# A nanobody against a bacterial PIN domain protein

The nanobody covered a largely hydrophobic surface of its target, a bacterial PIN domain-containing protein. Leucines, tryptophans and prolines from several helices and loops formed the patch, and glutamates bordered it.

Target sequence: MILLDTHIWIRWLLPTDPLPPTLIEQIEQADAVCISSISCWEATMLEKKQRIALPLPIKDWLEEATQCSNVDVLPITCEISQLSGTLPEHHKDPADRIIIATSIIHDLQLMSLDGYFPDYQELSGRLITR

Starting nanobody: QVQLVESGGGMVQPGGSLRLSCAASGFTVREEFMSWVRRAPGKGPEWVSYIVQYGSKSLYADSVKGRFTISRDNAKNTLYLQMNSLKPEDTALYYCARIDGFGGLSSYWGQGTQVTVSS

Predicted complex (target, then binder):
Amino acid sequence: MILLDTHIWIRWLLPTDPLPPTLIEQIEQADAVCISSISCWEATMLEKKQRIALPLPIKDWLEEATQCSNVDVLPITCEISQLSGTLPEHHKDPADRIIIATSIIHDLQLMSLDGYFPDYQELSGRLITR
Amino acid sequence: QVQLVESGGGMVQPGGSLRLSCAASGFTVREEFMSWVRRAPGKGPEWVSYIVQYGSKSLYADSVKGRFTISRDNAKNTLYLQMNSLKPEDTALYYCARIDGFGGLSSYWGQGTQVTVSS
């Protein structure tokens, strides 16, 4: 099971900024793909701020991008929230810290091209960048 | 030069099925986000469905979900739309498109194929 960060999930499902084909192949070949529920919030904010354009209302697109695309949505638990608050300060964005914590708690491979994620020792051996 | 040629439209009764085809030349269908868009009489364009680049994931407008299926054949460089359980409100000119962005004007379109659903 692979956890996608928000930008990987968006770039996979929208023609905004193409993913490398090797990452797309790994997503397609994975037994299961998931996102954090915080990624749904991030997509909503990006659409609201006009940073992405959708062919559907955001609610309908989220349904297509999750349930209908067989992408599992992992909830933010108290344990995940607590861990995200204690992570080293390499990354300050709360959403990205929640995604990192989700990967750790669920023991998942995390796909991301974020420049700060490699600084986390907690992601050693679980970060997919290529 | 980029060309998209739609075919397979026609007249059908409610509840019927049609399969639209879109033959592409000048680019590789597998490498692009590909879409179907329709234009009903007196209305603007309505997005119907798209399929992601390099993959099999497909997204659908709520009005066609469960009835229509987008697919492609990479060997034939061709996009398809299987339309089942057709309704009179599906009557439209159906366009195949290569999508570079949903808010932009950089998409490429064919001339369309007419689908008419009437009793």

All structures and outcomes here were computed predictions, and binding was never measured. Residues were numbered sequentially along each chain, without an antibody numbering scheme.

In the starting model, the binder's Phe33, Tyr50, Val52 and Lys57 gathered around target Leu13, while binder Phe102 lay against the loops carrying target Pro15 and Pro55. Lys65 in the binder's framework formed salt bridges with target Glu63 and Glu64. Each mutant was made from and compared with the best design so far, called the parent. All changes were in the binder's three variable loops, CDR1 to CDR3.

## CDR1 and CDR2 around target Leu13 and Glu28

Changing phenylalanine 33 to glutamine in CDR1, with serine 56 to arginine and leucine 59 to aspartate in CDR2, made predicted affinity fall sharply. In the parent, Phe33 covered target Leu13, Leu14 and Pro15, Ser56 hydrogen-bonded to target Glu28, and Leu59 rested on target Trp61 and Glu64. The mutant could not be placed reliably. Lost hydrophobic cover and a new carboxylate near target Glu64 were plausible causes.

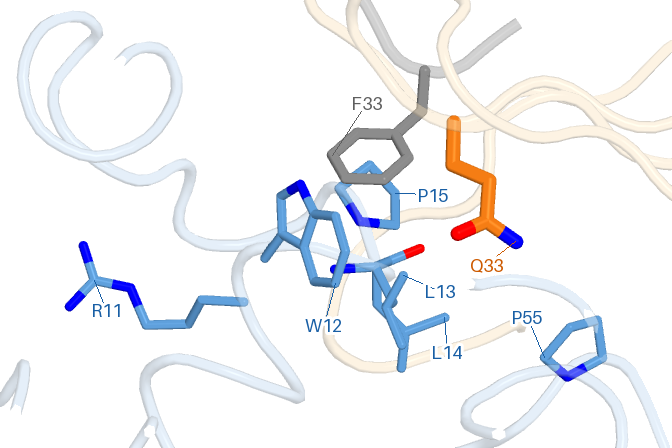
Phenylalanine 33 to glutamine beside target Leu13, Leu14 and Pro15, with the old side chain gray, the new one orange and target residues blue. Here and below, any dashes link polar atoms that lie close in one sampled model; the description keeps to bonds found in a majority of the models.

A CDR2 mutant with glutamine 53 to tyrosine, serine 56 to alanine and serine 58 to leucine ranked far worse. Tyr53 gained a hydrogen bond to the backbone of target Leu19, and Leu58 reached target Leu13. However, Ala56, having no hydroxyl, held target Glu28 only through its backbone, and binder Tyr50 lost its contacts with target Pro55 and Trp61. The losses apparently outweighed the gains.

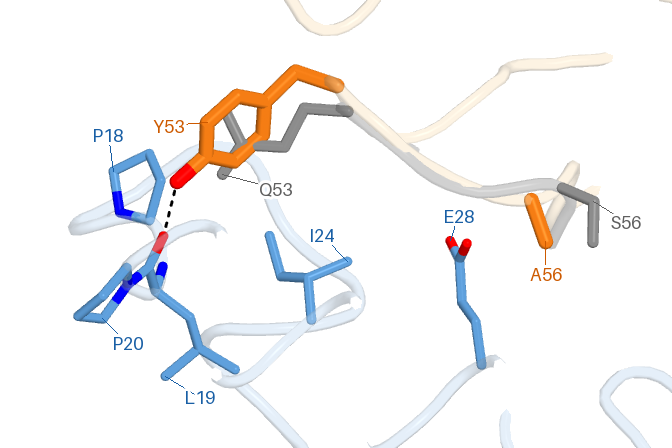
Glutamine 53 to tyrosine and serine 56 to alanine near target Leu19, Ile24 and Glu28.

With arginine 30 to tyrosine in CDR1 and valine 52 to isoleucine in CDR2, the modelled interface improved, and this mutant became the parent. Ile52, one carbon larger than valine, reached target Trp12 as well as Leu13, and binder Ile99 settled against target Pro15. Position 30 made no lasting contact with either side chain. Fuller packing at 52 was the likelier explanation, although the changes were not tested apart.

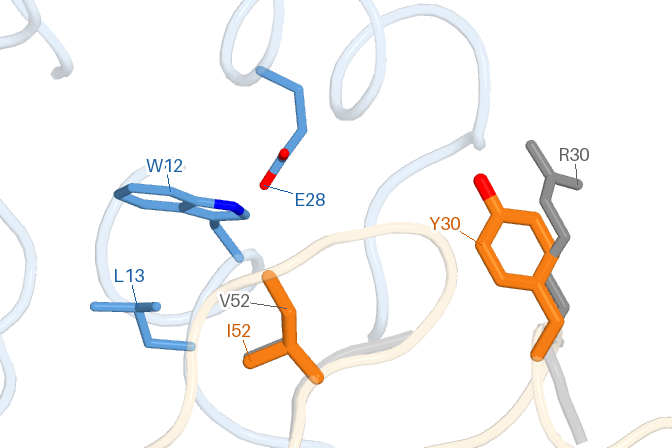
Valine 52 to isoleucine and arginine 30 to tyrosine, with target Trp12, Leu13 and Glu28.

## Binder Phe102 and the CDR2 face

Glycine 55 to alanine in CDR2, together with aspartate 100 to tyrosine and phenylalanine 102 to tyrosine in CDR3, was predicted to impair binding severely. The parent's Phe102 nestled among target Leu14, Pro15, Ala53, Leu54 and Pro55, whereas Gly55 and Asp100 only grazed the target. An added hydroxyl may have suited that nonpolar site poorly, but no dependable binding geometry emerged to show it.

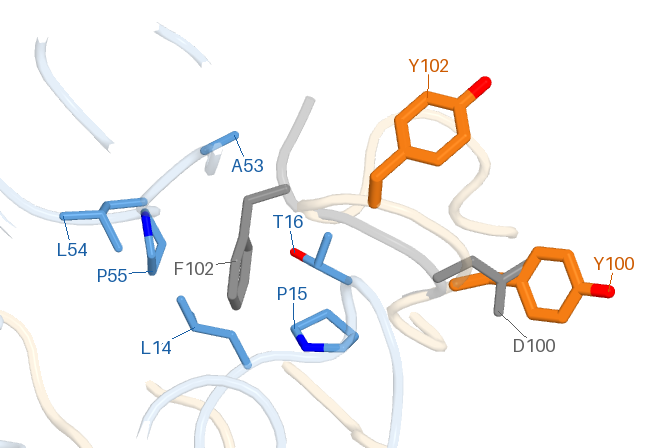
Phenylalanine 102 to tyrosine and aspartate 100 to tyrosine, overlaid on the parent's pose near target Pro15, Thr16 and Pro55.

A mutant spanning all three loops, with glutamate 32 to tyrosine, isoleucine 52 to valine, lysine 57 to leucine and phenylalanine 102 to leucine, was expected to be a much weaker binder. Val52 no longer reached target Trp12, and Leu102 had no stable hold on the target loops. Leu57 preserved the lysine's packing but, lacking an amine, lost the hydrogen bond to the backbone of target Ser69. Position 32 stayed out of steady contact, leaving those losses as the likely causes.

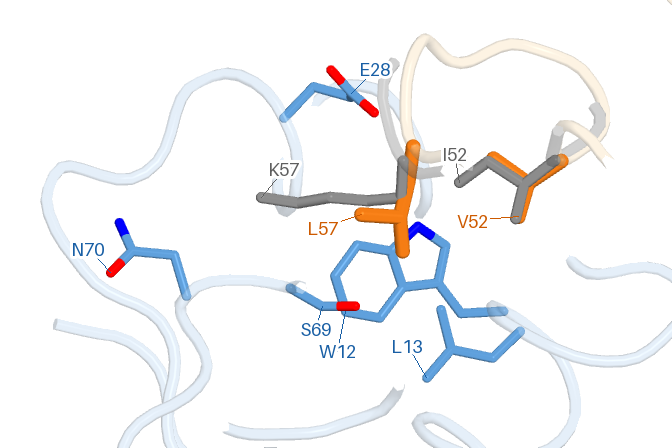
Lysine 57 to leucine and isoleucine 52 to valine beside target Trp12, Leu13 and Ser69.

Predicted affinity fell steeply when isoleucine 52 to valine and lysine 57 to leucine came with serine 58 to lysine and phenylalanine 102 to proline. The parent's Ser58 had only brushed target Glu64, but the other residues had all been well engaged. The complex was too uncertain to interpret, though proline would have removed the aromatic ring and restricted the CDR3 backbone.

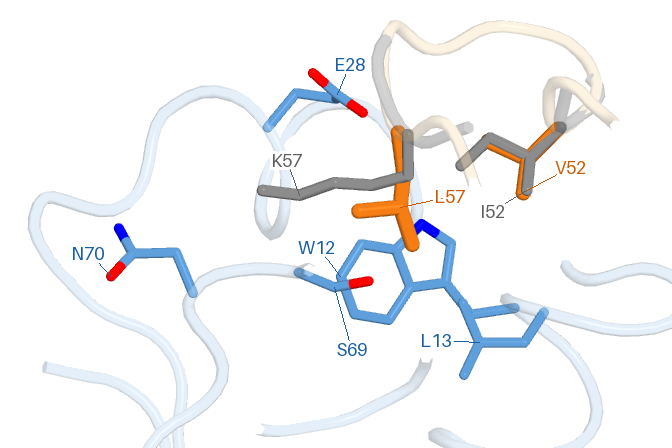
Lysine 57 to leucine and isoleucine 52 to valine, with target Trp12, Leu13, Ser69 and Asn70.

Glycine 55 to arginine, leucine 59 to asparagine and phenylalanine 102 to tryptophan gave a mutant that ranked far worse. It found no convincing position on the target. Asparagine offered less nonpolar surface for target Trp61, and tryptophan may have been too bulky between target Pro15 and Pro55. Any attraction between Arg55 and target Glu28 seemed insufficient to compensate.

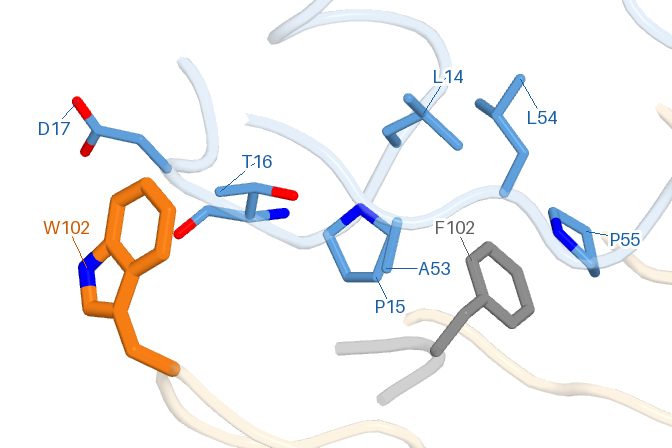
Phenylalanine 102 to tryptophan, superimposed on the parent's pose among target Leu14, Pro15, Ala53 and Pro55.

The modelled interface deteriorated greatly with tyrosine 54 to phenylalanine, lysine 57 to leucine and phenylalanine 102 to tyrosine. In CDR2, Phe54 still lay on target Pro21 and Ile24, but Leu57 again lacked the hydrogen bond to target Ser69. Tyr102 made no persistent contact, suggesting that an aromatic ring alone was not enough there.

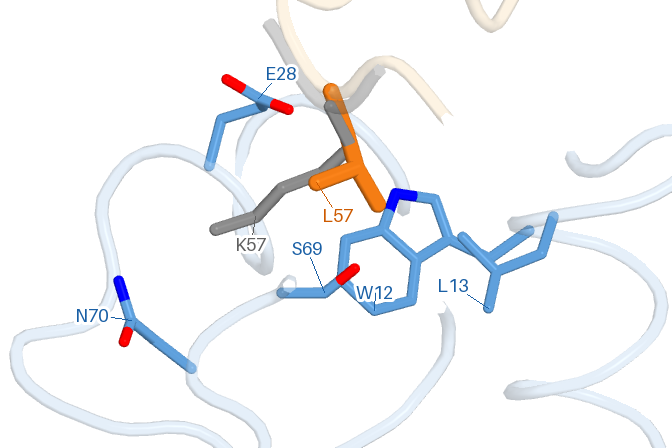
Lysine 57 to leucine next to target Trp12, Leu13 and Ser69.

## CDR3 along target Pro15 and Thr16

Pairing isoleucine 52 to glutamine with glycine 101 to isoleucine was predicted to impair binding heavily. The mutant's placement was unreliable, so only the parent's contacts offered clues. Glutamine put a polar amide where isoleucine had met target Trp12 and Leu13. In CDR3, a branched side chain may have crowded the spot where glycine had skimmed target Pro15.

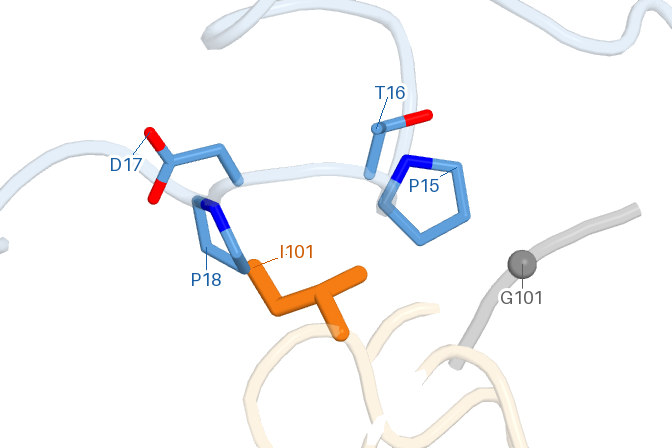
Glycine 101 to isoleucine, laid onto the parent's pose near target Pro15 and Thr16.

Leucine 59 to lysine, combined in CDR3 with isoleucine 99 to valine, aspartate 100 to glutamine and glycine 101 to lysine, ranked far worse. No trustworthy complex was obtained. The changes put a charge where leucine had covered target Trp61, shortened a side chain touching target Pro15 and made CDR3 more positive. Any of these could have contributed.

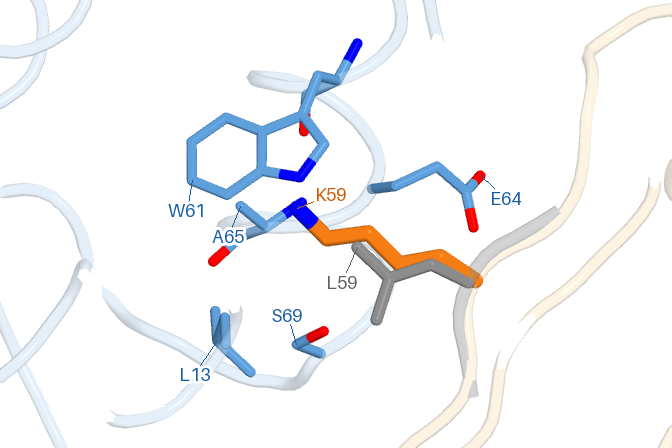
Leucine 59 to lysine, overlaid on the parent's pose beside target Trp61 and Glu64.

Within CDR3 alone, isoleucine 99 to leucine, aspartate 100 to glutamine and glycine 103 to alanine caused a large fall in predicted affinity. Leu99 still rested on target Pro15, Gln100 grazed the same proline, and Ala103 remained at the fringe of target Ala53. These nearly unchanged contacts did not explain the result.

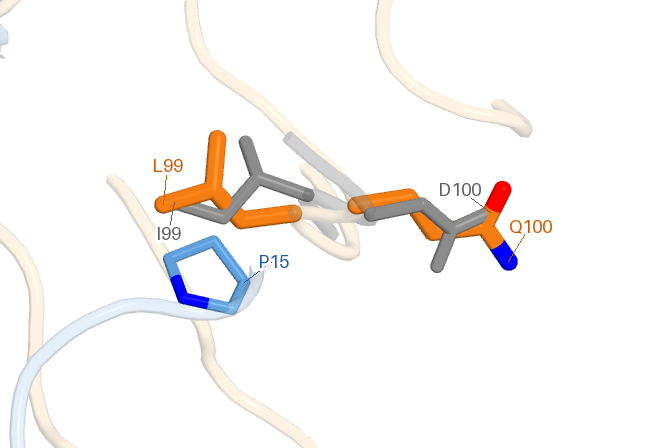
Isoleucine 99 to leucine and aspartate 100 to glutamine beside target Pro15.

Aspartate 100 to glutamate, glycine 101 to aspartate and glycine 103 to alanine produced a mutant expected to be a stronger binder, and all three were carried forward. Each touched the target only lightly, with Asp101 now skimming target Thr16 and Ala53 as well as Pro15. Binder Lys65 regained packing against target Glu64, while binder Gln53 left target Pro18 and binder Phe102 left target Leu54. An acidic CDR3 may have been favorable, but the contacts gave no clear reason.

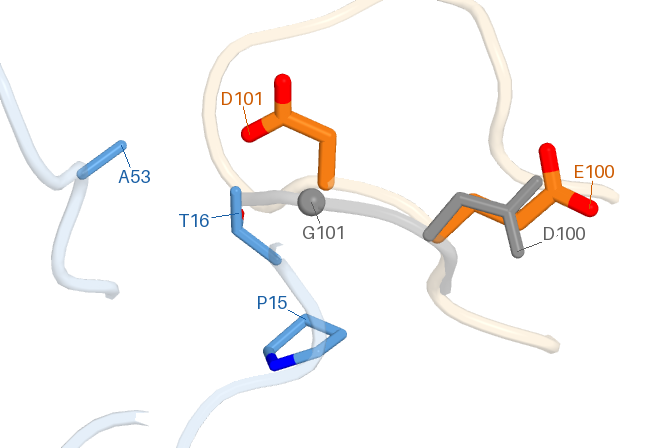
Aspartate 100 to glutamate and glycine 101 to aspartate near target Pro15, Thr16 and Ala53.

## The hydrophobic patch and its rim

With tyrosine 54 to tryptophan, leucine 59 to threonine and glutamate 100 to aspartate, the modelled interface deteriorated markedly. Trp54 kept the contacts with target Pro21 and Ile24, and position 100 remained peripheral. The shorter Thr59 retained target Glu64 but lost target Trp61, the most visible candidate for the decline.

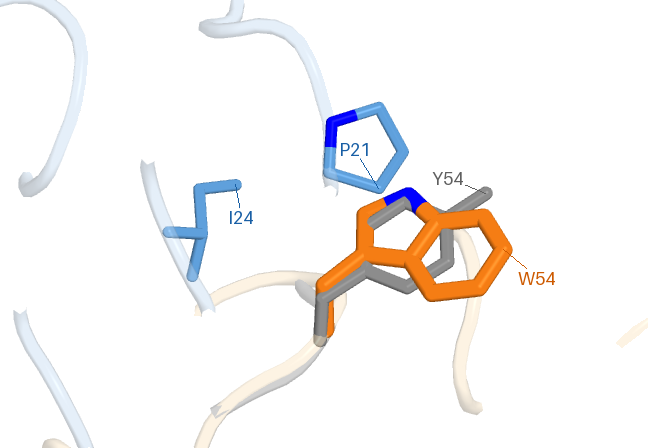
Tyrosine 54 to tryptophan against target Pro21 and Ile24.

The mutant carrying isoleucine 52 to threonine, phenylalanine 102 to threonine and alanine 103 to serine ranked worse. Thr52 lost target Trp12, and binder Ser56 lost its hydrogen bonds to target Glu28. Thr102 gave up target Leu14 but stayed on target Pro15, Ala53 and Pro55 and hydrogen-bonded to the backbone of that alanine, which Ser103 only grazed. This foothold may explain why the setback was smaller than in the other mutants altered at 102.

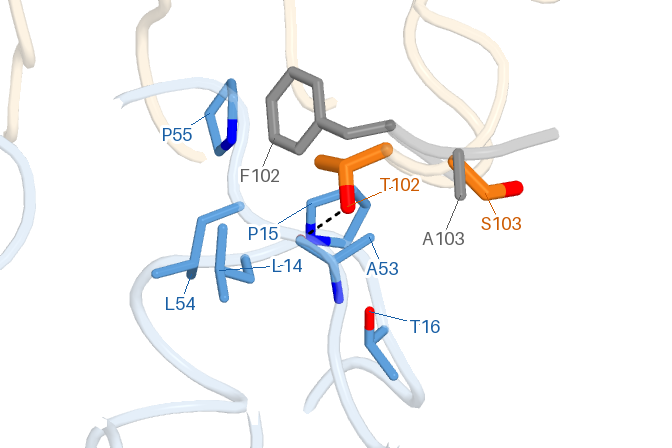
Phenylalanine 102 to threonine and alanine 103 to serine among target Pro15, Ala53 and Pro55.

Tyrosine 50 to leucine, lysine 57 to serine and leucine 59 to glutamate in CDR2, plus aspartate 101 to phenylalanine in CDR3, were predicted to impair binding greatly. The parent's Tyr50 had hydrogen-bonded to target Trp61 and the backbone of target Leu13, which a leucine side chain could not do. Serine lacked the lysine's reach, Glu59 risked repulsion from target Glu64, and Phe101 added bulk at the edge. With no credible docked arrangement, these explanations remained tentative.

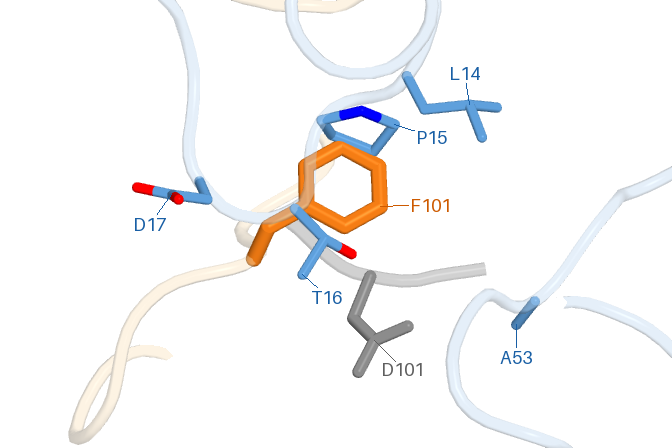
Aspartate 101 to phenylalanine, superimposed on the parent's pose near target Pro15, Thr16 and Ala53.

After glutamate 32 to tyrosine in CDR1, glutamine 53 to alanine in CDR2, and serine 106 to asparagine and serine 107 to asparagine in CDR3, predicted affinity rose. This mutant became the parent. Positions 32, 106 and 107 had no regular contact before or after, and binder Ala53 merely brushed target Ile24, where glutamine had packed. Framework Asp62 also came near the like-charged target Asp60, so the contacts did not account for the gain.

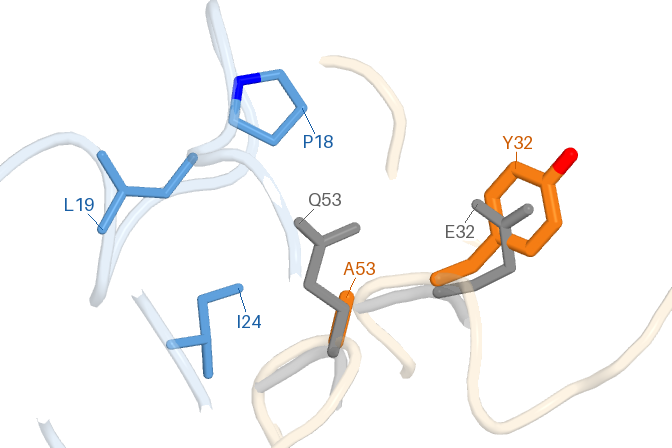
Glutamine 53 to alanine and glutamate 32 to tyrosine, with target Pro18, Leu19 and Ile24.

In CDR2, tyrosine 54 to phenylalanine, glycine 55 to leucine and serine 58 to tyrosine yielded what was expected to be a far weaker binder. Leu55 pressed against target Ile24 and Glu28, while Tyr58 hardly met target Glu64. Phe54 slipped out of steady contact, binder Ile52 lost target Trp12, and binder Ser56 lost its hydrogen bonds to target Glu28. Because Phe54 had packed normally in an earlier mutant, displacement of the loop by Leu55 seemed the likelier cause.

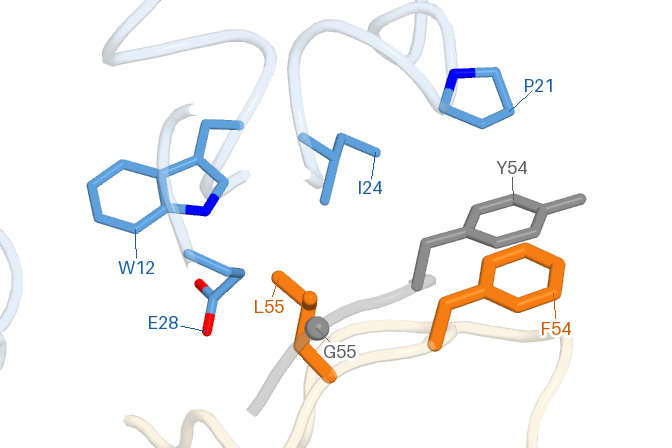
Glycine 55 to leucine and tyrosine 54 to phenylalanine near target Trp12, Pro21, Ile24 and Glu28.

## The whole interface

The best design ranked far better than the starting nanobody. It carried Tyr30 and Tyr32 in CDR1, Ile52 and Ala53 in CDR2, and Glu100, Asp101, Ala103, Asn106 and Asn107 in CDR3.

Final nanobody: QVQLVESGGGMVQPGGSLRLSCAASGFTVYEYFMSWVRRAPGKGPEWVSYIIAYGSKSLYADSVKGRFTISRDNAKNTLYLQMNSLKPEDTALYYCARIEDFAGLNNYWGQGTQVTVSS

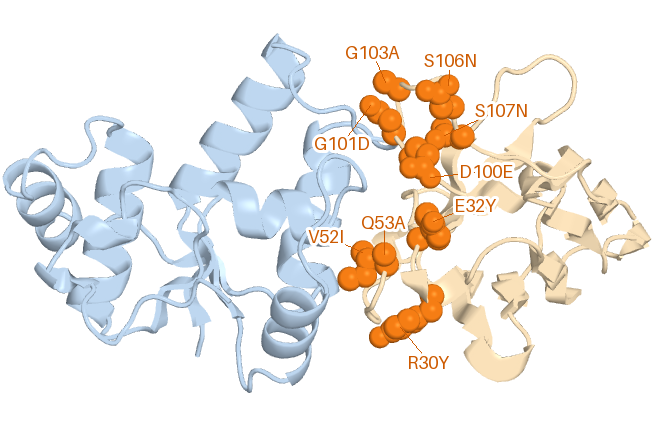
The final complex, with the target pale blue, the binder pale orange and side chains that differ from the start as orange spheres.

The predictions favored closely fitted hydrophobic side chains on the binder: Phe33 over target Leu13 to Pro15, Ile52 on target Trp12 and Leu13, Tyr54 on target Pro21 and Ile24, Leu59 on target Trp61, Ile99 on target Pro15, and Phe102 between the two target loops. They also favored keeping the binder's polar anchors, namely Tyr50 to target Leu13 and Trp61, Ser56 to target Glu28, Lys57 to target Ser69, and framework Tyr60 and Lys65 at target Glu64. Acidic residues at binder positions 100 and 101 suited the edge.

Designs fared worse when they replaced the binder's Phe102 or Lys57, put polar residues at 33, 52 or 59, or gave Gly55 a side chain. Every mutant combined several changes, so these preferences were inferred from patterns across mutants. New contacts at the rim did not make up for losing the existing packing and hydrogen bonds.